Biochemist: The target is the cell shape determination protein CcmA from Spirochaetales: MYEIKDSKPFDTDEEDFDTVMASDISFTGNIRFSKPFMIKGKMNGTIEASSDLLIDTNAEVNADISTERVLVRGKVVGNIKGKKLVYVASTGSVIGDISSAQVVLEPGSVFSGKCSMSGM

The starting nanobody, numbered sequentially like the target, is: QVQLQESGGGLVQAGGSLRLSCAASGRTFFIITMGWFRKAPGKEREFVAAINWISGGTYYADSVKGRFAFSRDNAKNTVYLQMNSLKPEDTAVYYCVATDDYYRDVSPEENYDYWGQGTQVTVSS

The predicted pose of the binder on its target:
């Protein structure tokens, strides 16, 4: 018999992402992508995309981000524009401004900055 | 495109158990919510259960709370619905559903863009 509720966080499969920046990578520069991208390492600079971005639990991102949807499980310092969605999970931390059609801040998340949502 | 495939349906006596499986394929990353609806003959399709894929939070219709439970194998992209203490009124076609949008209320069927083909569950008395 399985447990009534799953006490483990749901694992995001790396196979669901076209590109994974491994945890031992430290990159500085501009990244553009049009397919799902996962960051596990350190990123400094800018991120511009027309797809989904996952910032994994141990990732450290010091960047301005413009993308379709972003899931923040790790740390972001910079401004985030997520056209459809910015989702800050319970482990996530954002210092900077968020602009999105929808913003979700789970209990336990950290957010410091201004939040703008369209249709509000 | 997300494609959902159910399995695990069948015939069981009242008081028995079944485990439904739903495997997601295609571009399934960043799914927000997965769930189950059911359609019994002569009744409207109804919400059964849902899980927020990111947080792990679960939601159940009152008619199944305490009897049905979501679980996940350590394998990815598959969820299970454990159905215990089954009753004849649980007889229905069960549909796996998913959405990549966020909705606070998970029960409206119109919130789900992806639907499986359904699996029949029959509970005999």
């Amino acid at each position: 018999m399985y447990e009534i509720k799953d006490s483990k966080p749901f694992d995001t499969d790396e196979e669901d992402f076209d590109t994974v920046m491994a945890s031992d990578i430290s990159f500085t520069g501009n990244i553009r992508f049009s397919k799902p991208f996962m960051i596990k390492g350190k990123m400094n600079g800018t991120i511009e995309a027309s797809s989904d971005l996952l910032i994994d639990t141990n990732a450290e991102v010091n960047a301005d981000i413009s993308t379709e949807r972003v899931l923040v499980r790790g740390k972001v310092v910079g401004n985030i524009k997520g056209k459809k969605l910015v989702y800050v999970a319970s482990t996530g931390s954002v210092i900077g401004d968020i602009s999105s059609a929808q913003v979700v801040l789970e209990p336990g998340s950290v957010f410091s900055g201004k939040c703008s949502m369209s249709g509000m | 495109q997300v494609q959902l495939q159910e399995s695990g349906g069948g015939l069981v006596q009242a008081g028995g158990s079944l485990r439904l499986s739903c495997a997601a394929s295609g571009r399934t990353f960043f799914i927000i919510t997965m769930g189950w609806f059911r359609k019994a003959p002569g009744k409207e399709r109804e919400f059964v259960a849902a899980i927020n894929w990111i947080s792990g939070g679960t939601y159940y219709a009152d008619s199944v709370k305490g009897r049905f439970a979501f679980s996940r194998d350590n394998a990815k992209n598959t969820v299970y619905l454990q159905m215990n203490s089954l009753k004849p009124e649980d007889t229905a076609v069960y549909y796996c559903v998913a959405t990549d949008d966020y909705y606070r209320d998970v029960s409206p069927e119109e919130n789900y863009d992806y639907w499986g083909q359904g699996t029949q569950v029959t509970v005999s008395s």

Structural biologist: Every structure and change in binding here is predicted, and none is measured.

Biochemist: If we introduce D100E/D101L into the binder, should we expect it to improve?

Structural biologist: No, expect a steep decline. In CDR3, Asp100 makes a backbone hydrogen bond to target Arg69, and Asp101 forms a salt bridge with target Lys84. Leucine cannot keep that charge pair, but the mutant has no reliable placement, and neither change can be singled out.

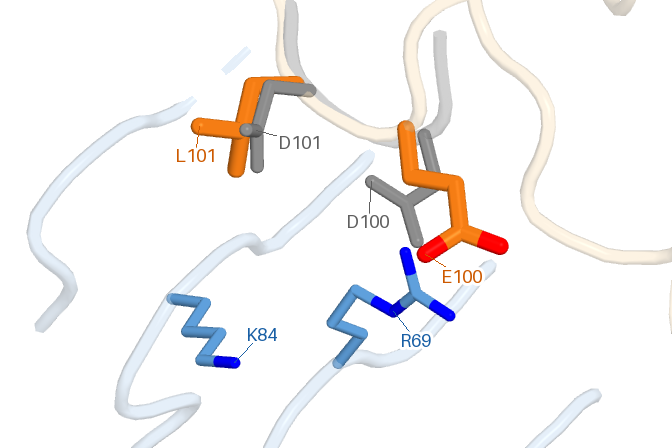
D100E/D101L near target Arg69 and Lys84, with old side chains gray, new ones orange and target residues blue. In every panel, a dashed line is a polar contact in that particular model; the description keeps to bonds found in a majority of the models.

Biochemist: Would D100L alone make the binder better?

Structural biologist: Probably not; it looks unchanged, so we stay with the starting design. Leu100 keeps the hydrogen bond to target Arg69. That bond uses the backbone, which may be why the acidic side chain is dispensable.

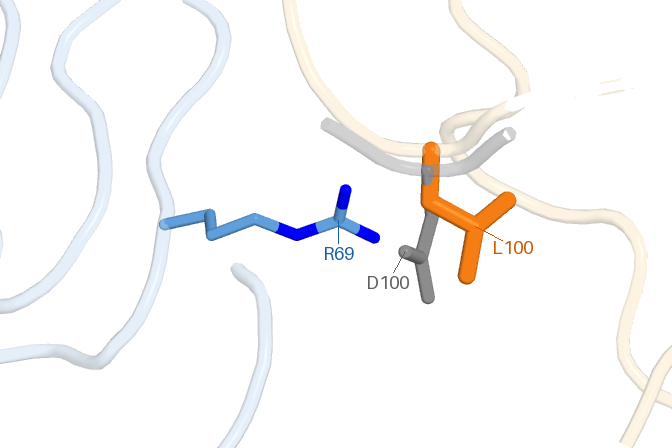
D100L beside target Arg69.

Biochemist: Quick sanity check on F29M/F30Y/D100S: gain, loss, or wash?

Structural biologist: A large predicted loss. In CDR1, Phe29 rests against target Asp16, Phe17, Pro36 and Asp52, while Phe30 lies against target Asp52, Arg69, Val70 and Leu71. Altering both rings may spoil that fit, though Ser100 could contribute, and the new contacts are uncertain.

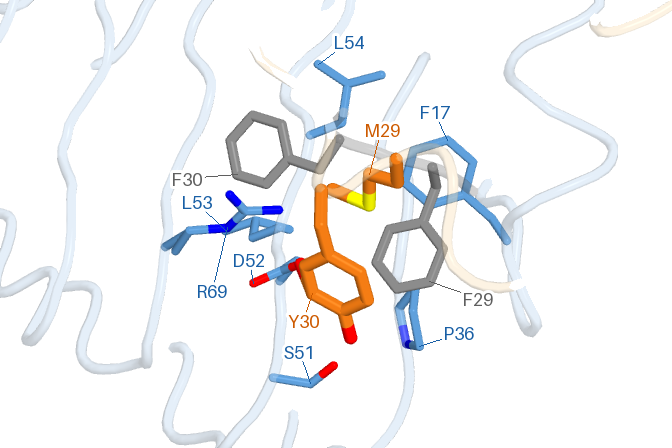
F29M and F30Y with target residues including Phe17, Pro36, Asp52 and Arg69.

Biochemist: Give me a call on G57K: keep, cut, or indifferent?

Structural biologist: Cut; predicted binding worsens sharply. Gly57 in CDR2 has no lasting contact with the target, and the mutant cannot be positioned with confidence, so the contacts offer no explanation.

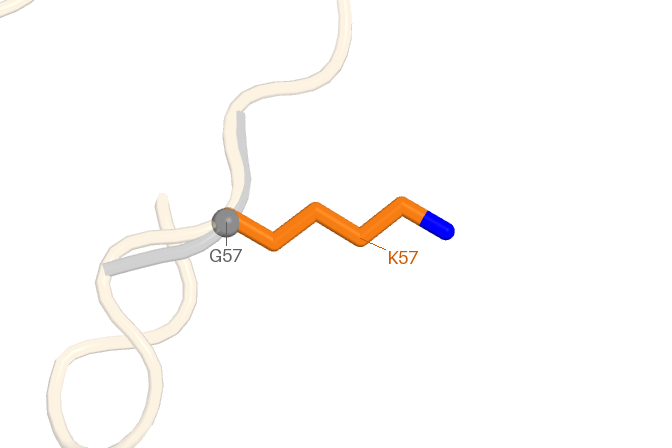
G57K laid onto the earlier design's pose, with no target residue near enough to draw.

Biochemist: Should I expect Y102T to leave binding intact, or change it?

Structural biologist: Expect it to change, much for the worse. Tyr102 in CDR3 lies against target Tyr87, Gln102 and Val104, with a backbone hydrogen bond to that glutamine. No dependable complex emerges with threonine. It could in principle keep the backbone bond, so I infer that the broad ring matters.

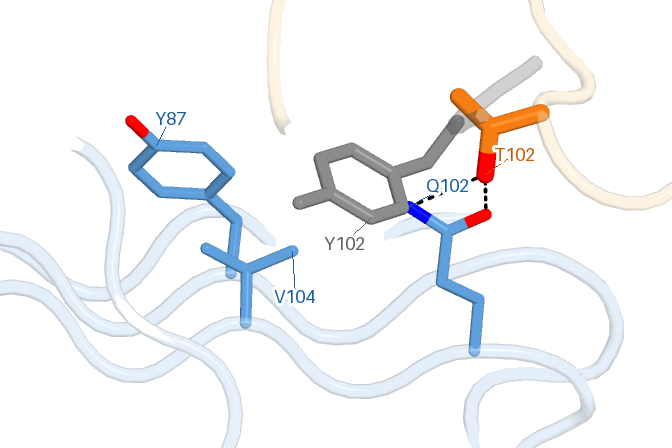
Y102T with target Tyr87, Gln102 and Val104.

Biochemist: If we make F29W/N52R/Y102H, should we expect an improvement?

Structural biologist: No, expect a large drop, with no clear binding mode. The binder's Phe29 grows bulkier, its Tyr102 ring shrinks, and its Asn52, which hydrogen-bonds to target Tyr87 from CDR2, becomes long and charged. Any of these could be responsible.

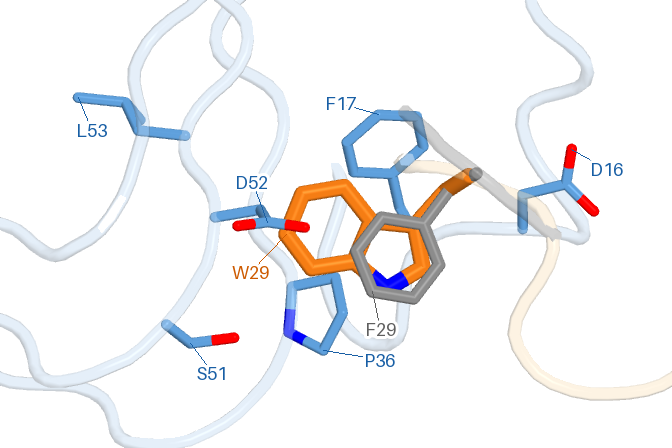
F29W laid onto the earlier design's pose, near target Asp16, Phe17, Pro36 and Asp52.

Biochemist: Would T28I/I51P/D101E make the binder better?

Structural biologist: Probably not; it looks far worse, and its placement is unresolved. Isoleucine lacks the hydroxyl of the binder's Thr28, which hydrogen-bonds to target Asp16. Proline may distort the backbone where Ile51 meets target Phe10. Glu101 keeps its charge but reaches farther. Their effects cannot be separated.

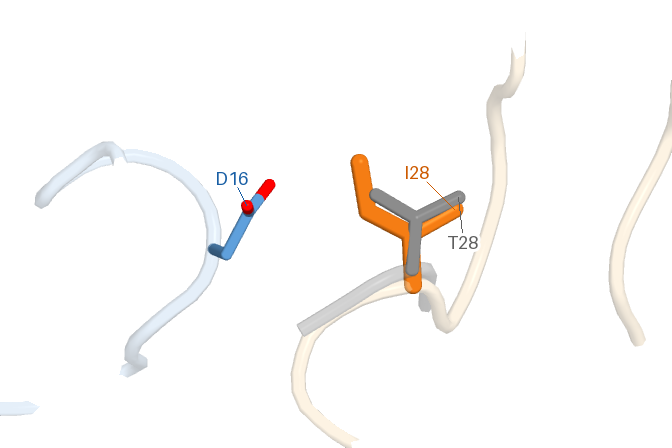
T28I laid onto the earlier design's pose, beside target Asp16.

Biochemist: And S55R/D101E/Y102T: gain, loss, or wash?

Structural biologist: A heavy predicted loss, without a trustworthy complex. Ser55 in CDR2 only grazes target Tyr87 and Glu106, and Asp101 pairs with target Lys84. Y102T is already damaging alone, so this says little about the other changes.

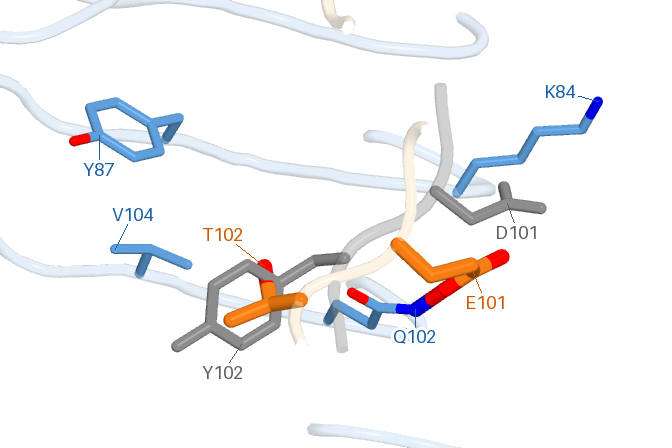
Y102T and D101E with target Lys84, Tyr87, Gln102 and Val104.

Biochemist: What is your call on T28S/I32R: keep, cut, or indifferent?

Structural biologist: Cut; modelled binding falls a long way. Serine retains the hydroxyl that might bond to target Asp16. Ile32 in CDR1 brushes target Leu85 and Tyr87, a largely nonpolar patch that may suit arginine poorly. With no settled complex, that remains a guess.

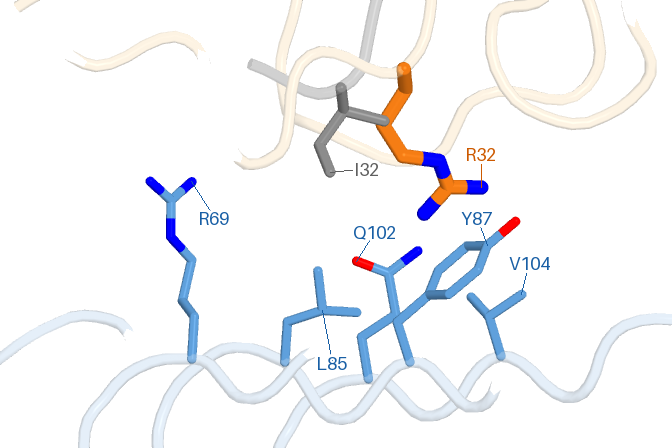
I32R with target residues including Arg69, Leu85 and Tyr87.

Biochemist: Should I expect I32M/Y102L to preserve binding, or change it?

Structural biologist: Expect a change, greatly for the worse. Both new side chains are hydrophobic, yet the binder finds no convincing position. Leucine may not replace the flat ring against target Tyr87 and Val104, though Met32 could also be at fault.

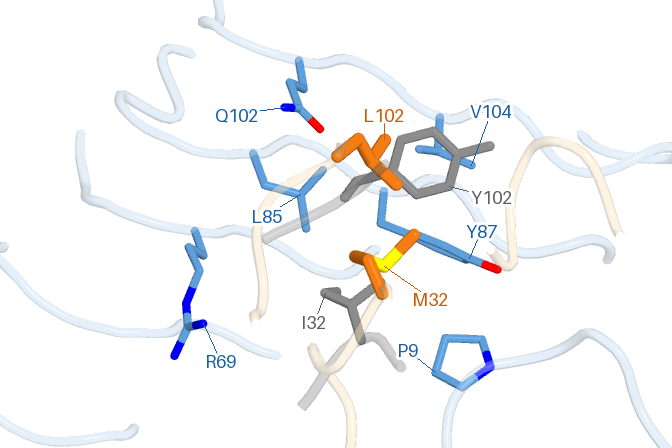
Y102L/I32M with target residues including Leu85, Tyr87, Gln102 and Val104.

Biochemist: If we introduce D100L/D101L/R104D, should we expect the binder to improve?

Structural biologist: Yes, improvement is expected, and this becomes the running best. Leu100 keeps the backbone bond to target Arg69. Leu101 trades the salt bridge with target Lys84 for packing against target Gln102, which the binder's Tyr102 ring gives up. Binder position 104 makes no persistent contact before or after, while Ile32 settles against target Leu85 and Tyr87.

Closer nonpolar packing may help. D100L alone is neutral, so the gain probably involves the other changes or the combination. The salt bridge, at least, appears dispensable here.

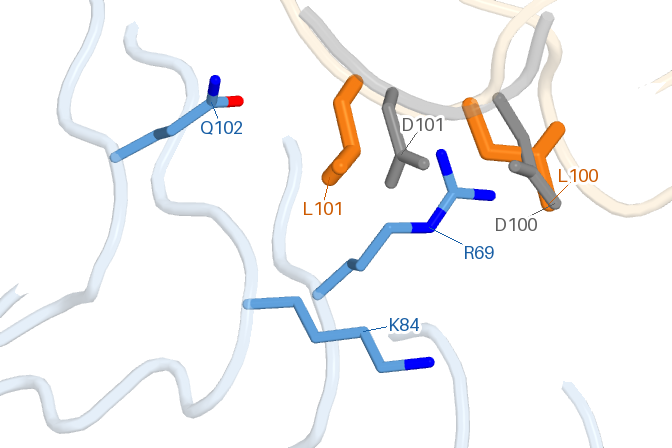
D100L and D101L with target Arg69, Lys84 and Gln102.

Biochemist: On that running best, would N52W/G56D/S107Y make the binder better?

Structural biologist: Probably not; it looks much worse and has no credible placement. Tryptophan replaces the small amide bonded to target Tyr87. Aspartate adds charge where Gly56 skims target Asp6, Lys8 and Pro9. Ser107 in CDR3 has no regular contact to lose. Crowding in CDR2 is plausible but unproven.

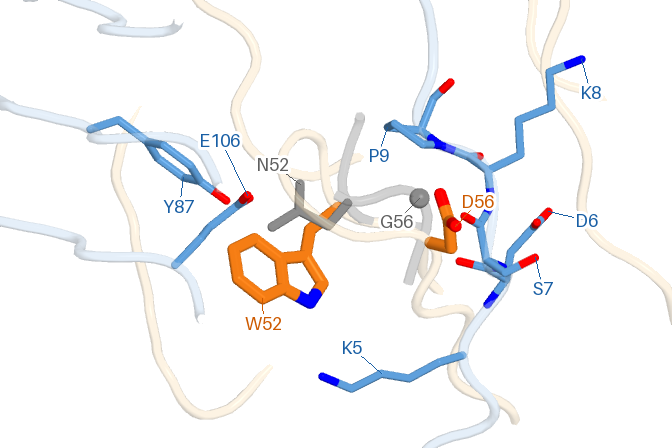
G56D and N52W laid onto the earlier design's pose, near target residues including Asp6, Lys8, Pro9 and Tyr87.

Biochemist: Quick check on Y102T/Y103L: gain, loss, or wash?

Structural biologist: A large predicted loss, with the new contacts undetermined. In the running best, Tyr102 bonds through its backbone to target Gln102 and leans on target Val104, whereas Tyr103 only brushes that glutamine. Losing the Tyr102 ring could again be enough.

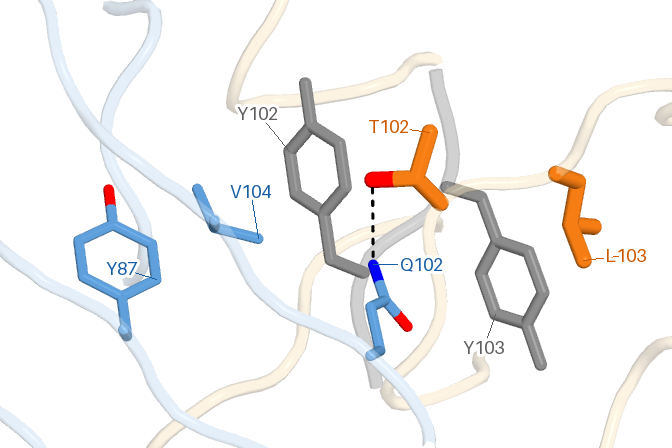
Y102T/Y103L with target Tyr87, Gln102 and Val104.

Biochemist: Give me a call on W53T: keep, cut, or indifferent?

Structural biologist: Keep; predicted binding improves, giving a new running best. Like Trp53, Thr53 in CDR2 sits against target Phe10 and shares a backbone-to-backbone hydrogen bond with it. The binder's Gly56 gains such a bond with target Ser7, and Leu100 now nestles against target Arg69. The smaller, beta-branched side chain may let CDR2 lie more easily along the target's N-terminal stretch.

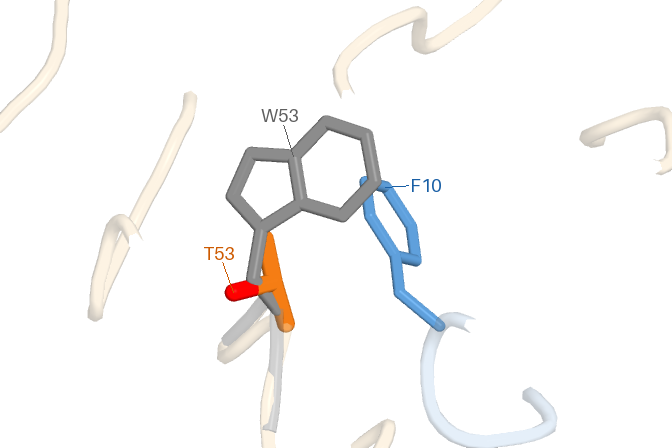
W53T beside target Phe10.

Biochemist: With that carried forward, should I expect I32F/S55E/G56N to leave binding intact, or change it?

Structural biologist: Expect a marked change for the worse, with no firm placement. Phenylalanine may crowd the spot where Ile32 meets target Leu85 and Tyr87. Glu55 could repel target Glu106, and Asn56 might disturb the glycine's backbone bond to target Ser7. None is tested alone.

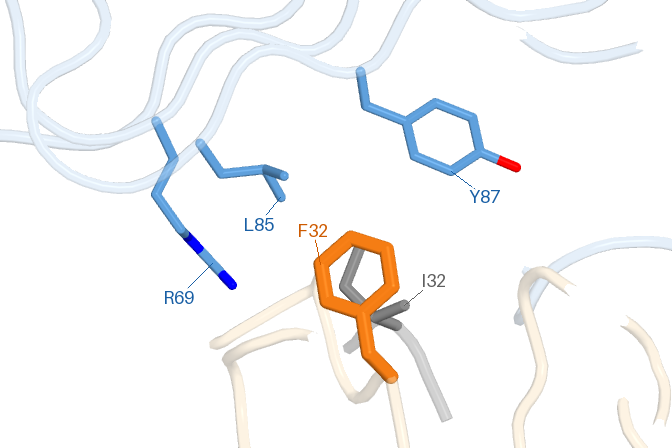
I32F with target Arg69, Leu85 and Tyr87.

Biochemist: If we try I32M/N52F/Y59N, should we expect an improvement?

Structural biologist: No, expect a severe decline. Methionine reshapes the contact with target Leu85 and Tyr87, and phenylalanine cannot make Asn52's hydrogen bond to that tyrosine. Asn59 removes a CDR2 ring lying against target Tyr2 and Glu3. The complex is too uncertain to show which matters most.

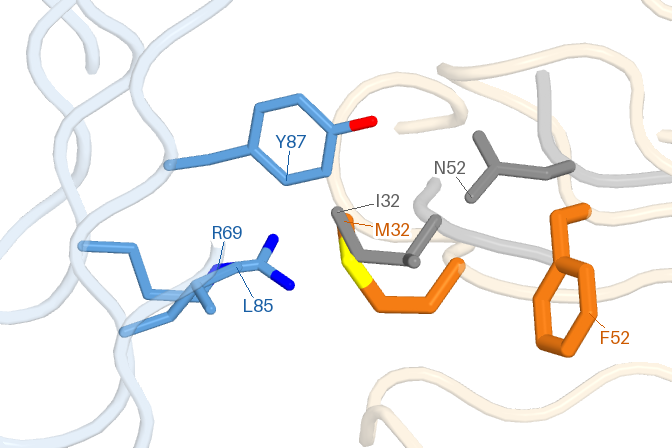
I32M and N52F with target Arg69, Leu85 and Tyr87.

Biochemist: Would Y102G make the binder better?

Structural biologist: Probably not; it looks far worse, with no stable arrangement predicted. Glycine removes the side chain touching target Val104 and may loosen the backbone bonded to target Gln102. Like threonine, it suggests the tyrosine is hard to replace.

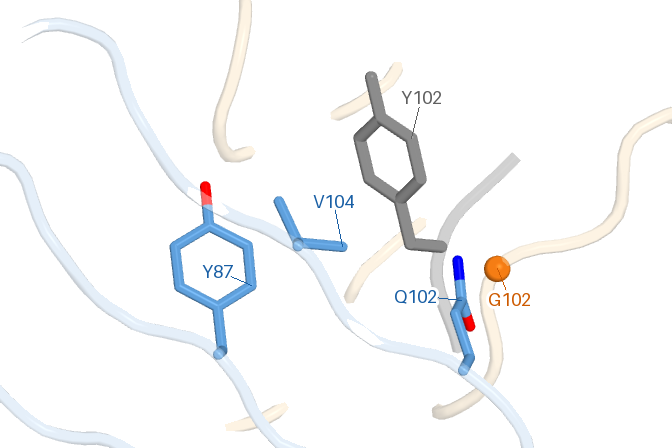
Y102G with target Tyr87, Gln102 and Val104.

Biochemist: What about G56H/G57K: gain, loss, or wash?

Structural biologist: A predicted gain, so both changes join the running best. Gly56's bond to target Ser7 and Gly57's light touch on target Lys5 disappear, and neither new residue holds a contact. The binder shifts: Ser55 gains a backbone hydrogen bond to target Glu106, and Phe29 leaves target Asp52. The benefit may come from that repositioning. G57K alone is harmful in the starting design, so its effect seems to depend on context.

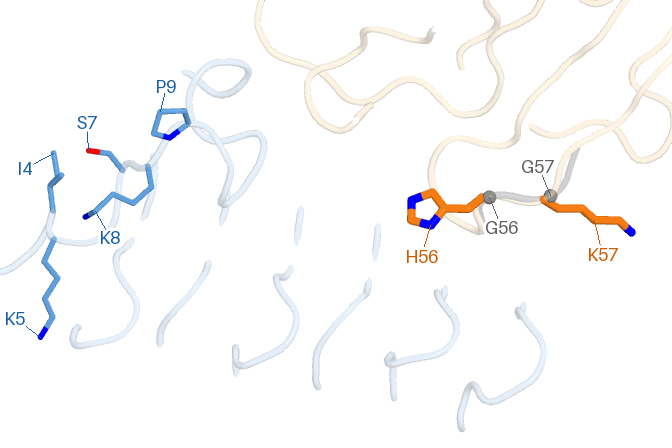
G56H/G57K with target Ile4, Lys5, Ser7, Lys8 and Pro9.

Biochemist: Which design is best overall?

Structural biologist: The one carrying W53T/G56H/G57K/D100L/D101L/R104D. It is predicted to bind far better than the start, with a confidently modelled interface.

Its sequence is: QVQLQESGGGLVQAGGSLRLSCAASGRTFFIITMGWFRKAPGKEREFVAAINTISHKTYYADSVKGRFAFSRDNAKNTVYLQMNSLKPEDTAVYYCVATLLYYDDVSPEENYDYWGQGTQVTVSS

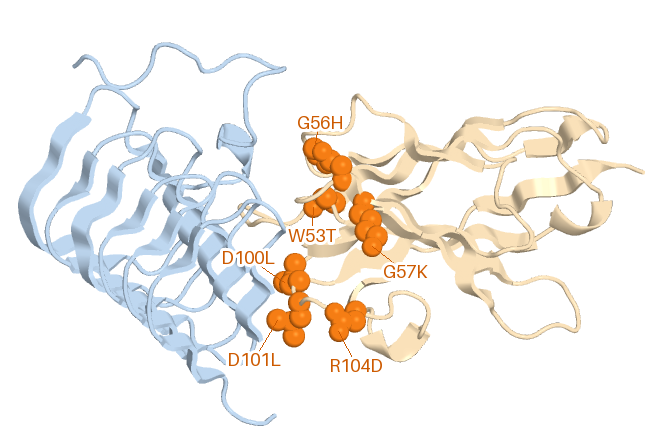
The whole final complex, with the target pale blue, the binder pale orange and side chains that differ from the start as orange spheres.

Biochemist: So what does this target want from a binder?

Structural biologist: The predictions favor nonpolar and aromatic side chains across its strands. Binder Phe30 covers target Asp52, Arg69, Val70 and Leu71; Ile32 meets target Leu85 and Tyr87; Ile54 meets target Leu71 and Tyr87; and Tyr102 rests on target Val104. Leu100 lies along target Arg69.

Polar contacts frame that patch. The binder's backbone bonds to target Arg69 from positions 30 and 100, to Glu106 from 55, and to Gln102 from 102. Its small polar Asn52 bonds to target Tyr87, while framework Lys76 and Asn77 engage target Glu15 and Asp16.

The predictions also favor threonine over tryptophan at binder position 53, and they don't require the salt bridge to target Lys84. Above all, they argue against shrinking Tyr102. Replacing Phe30 or Ile32, or enlarging Asn52, also looks risky, though that evidence comes only from combined changes.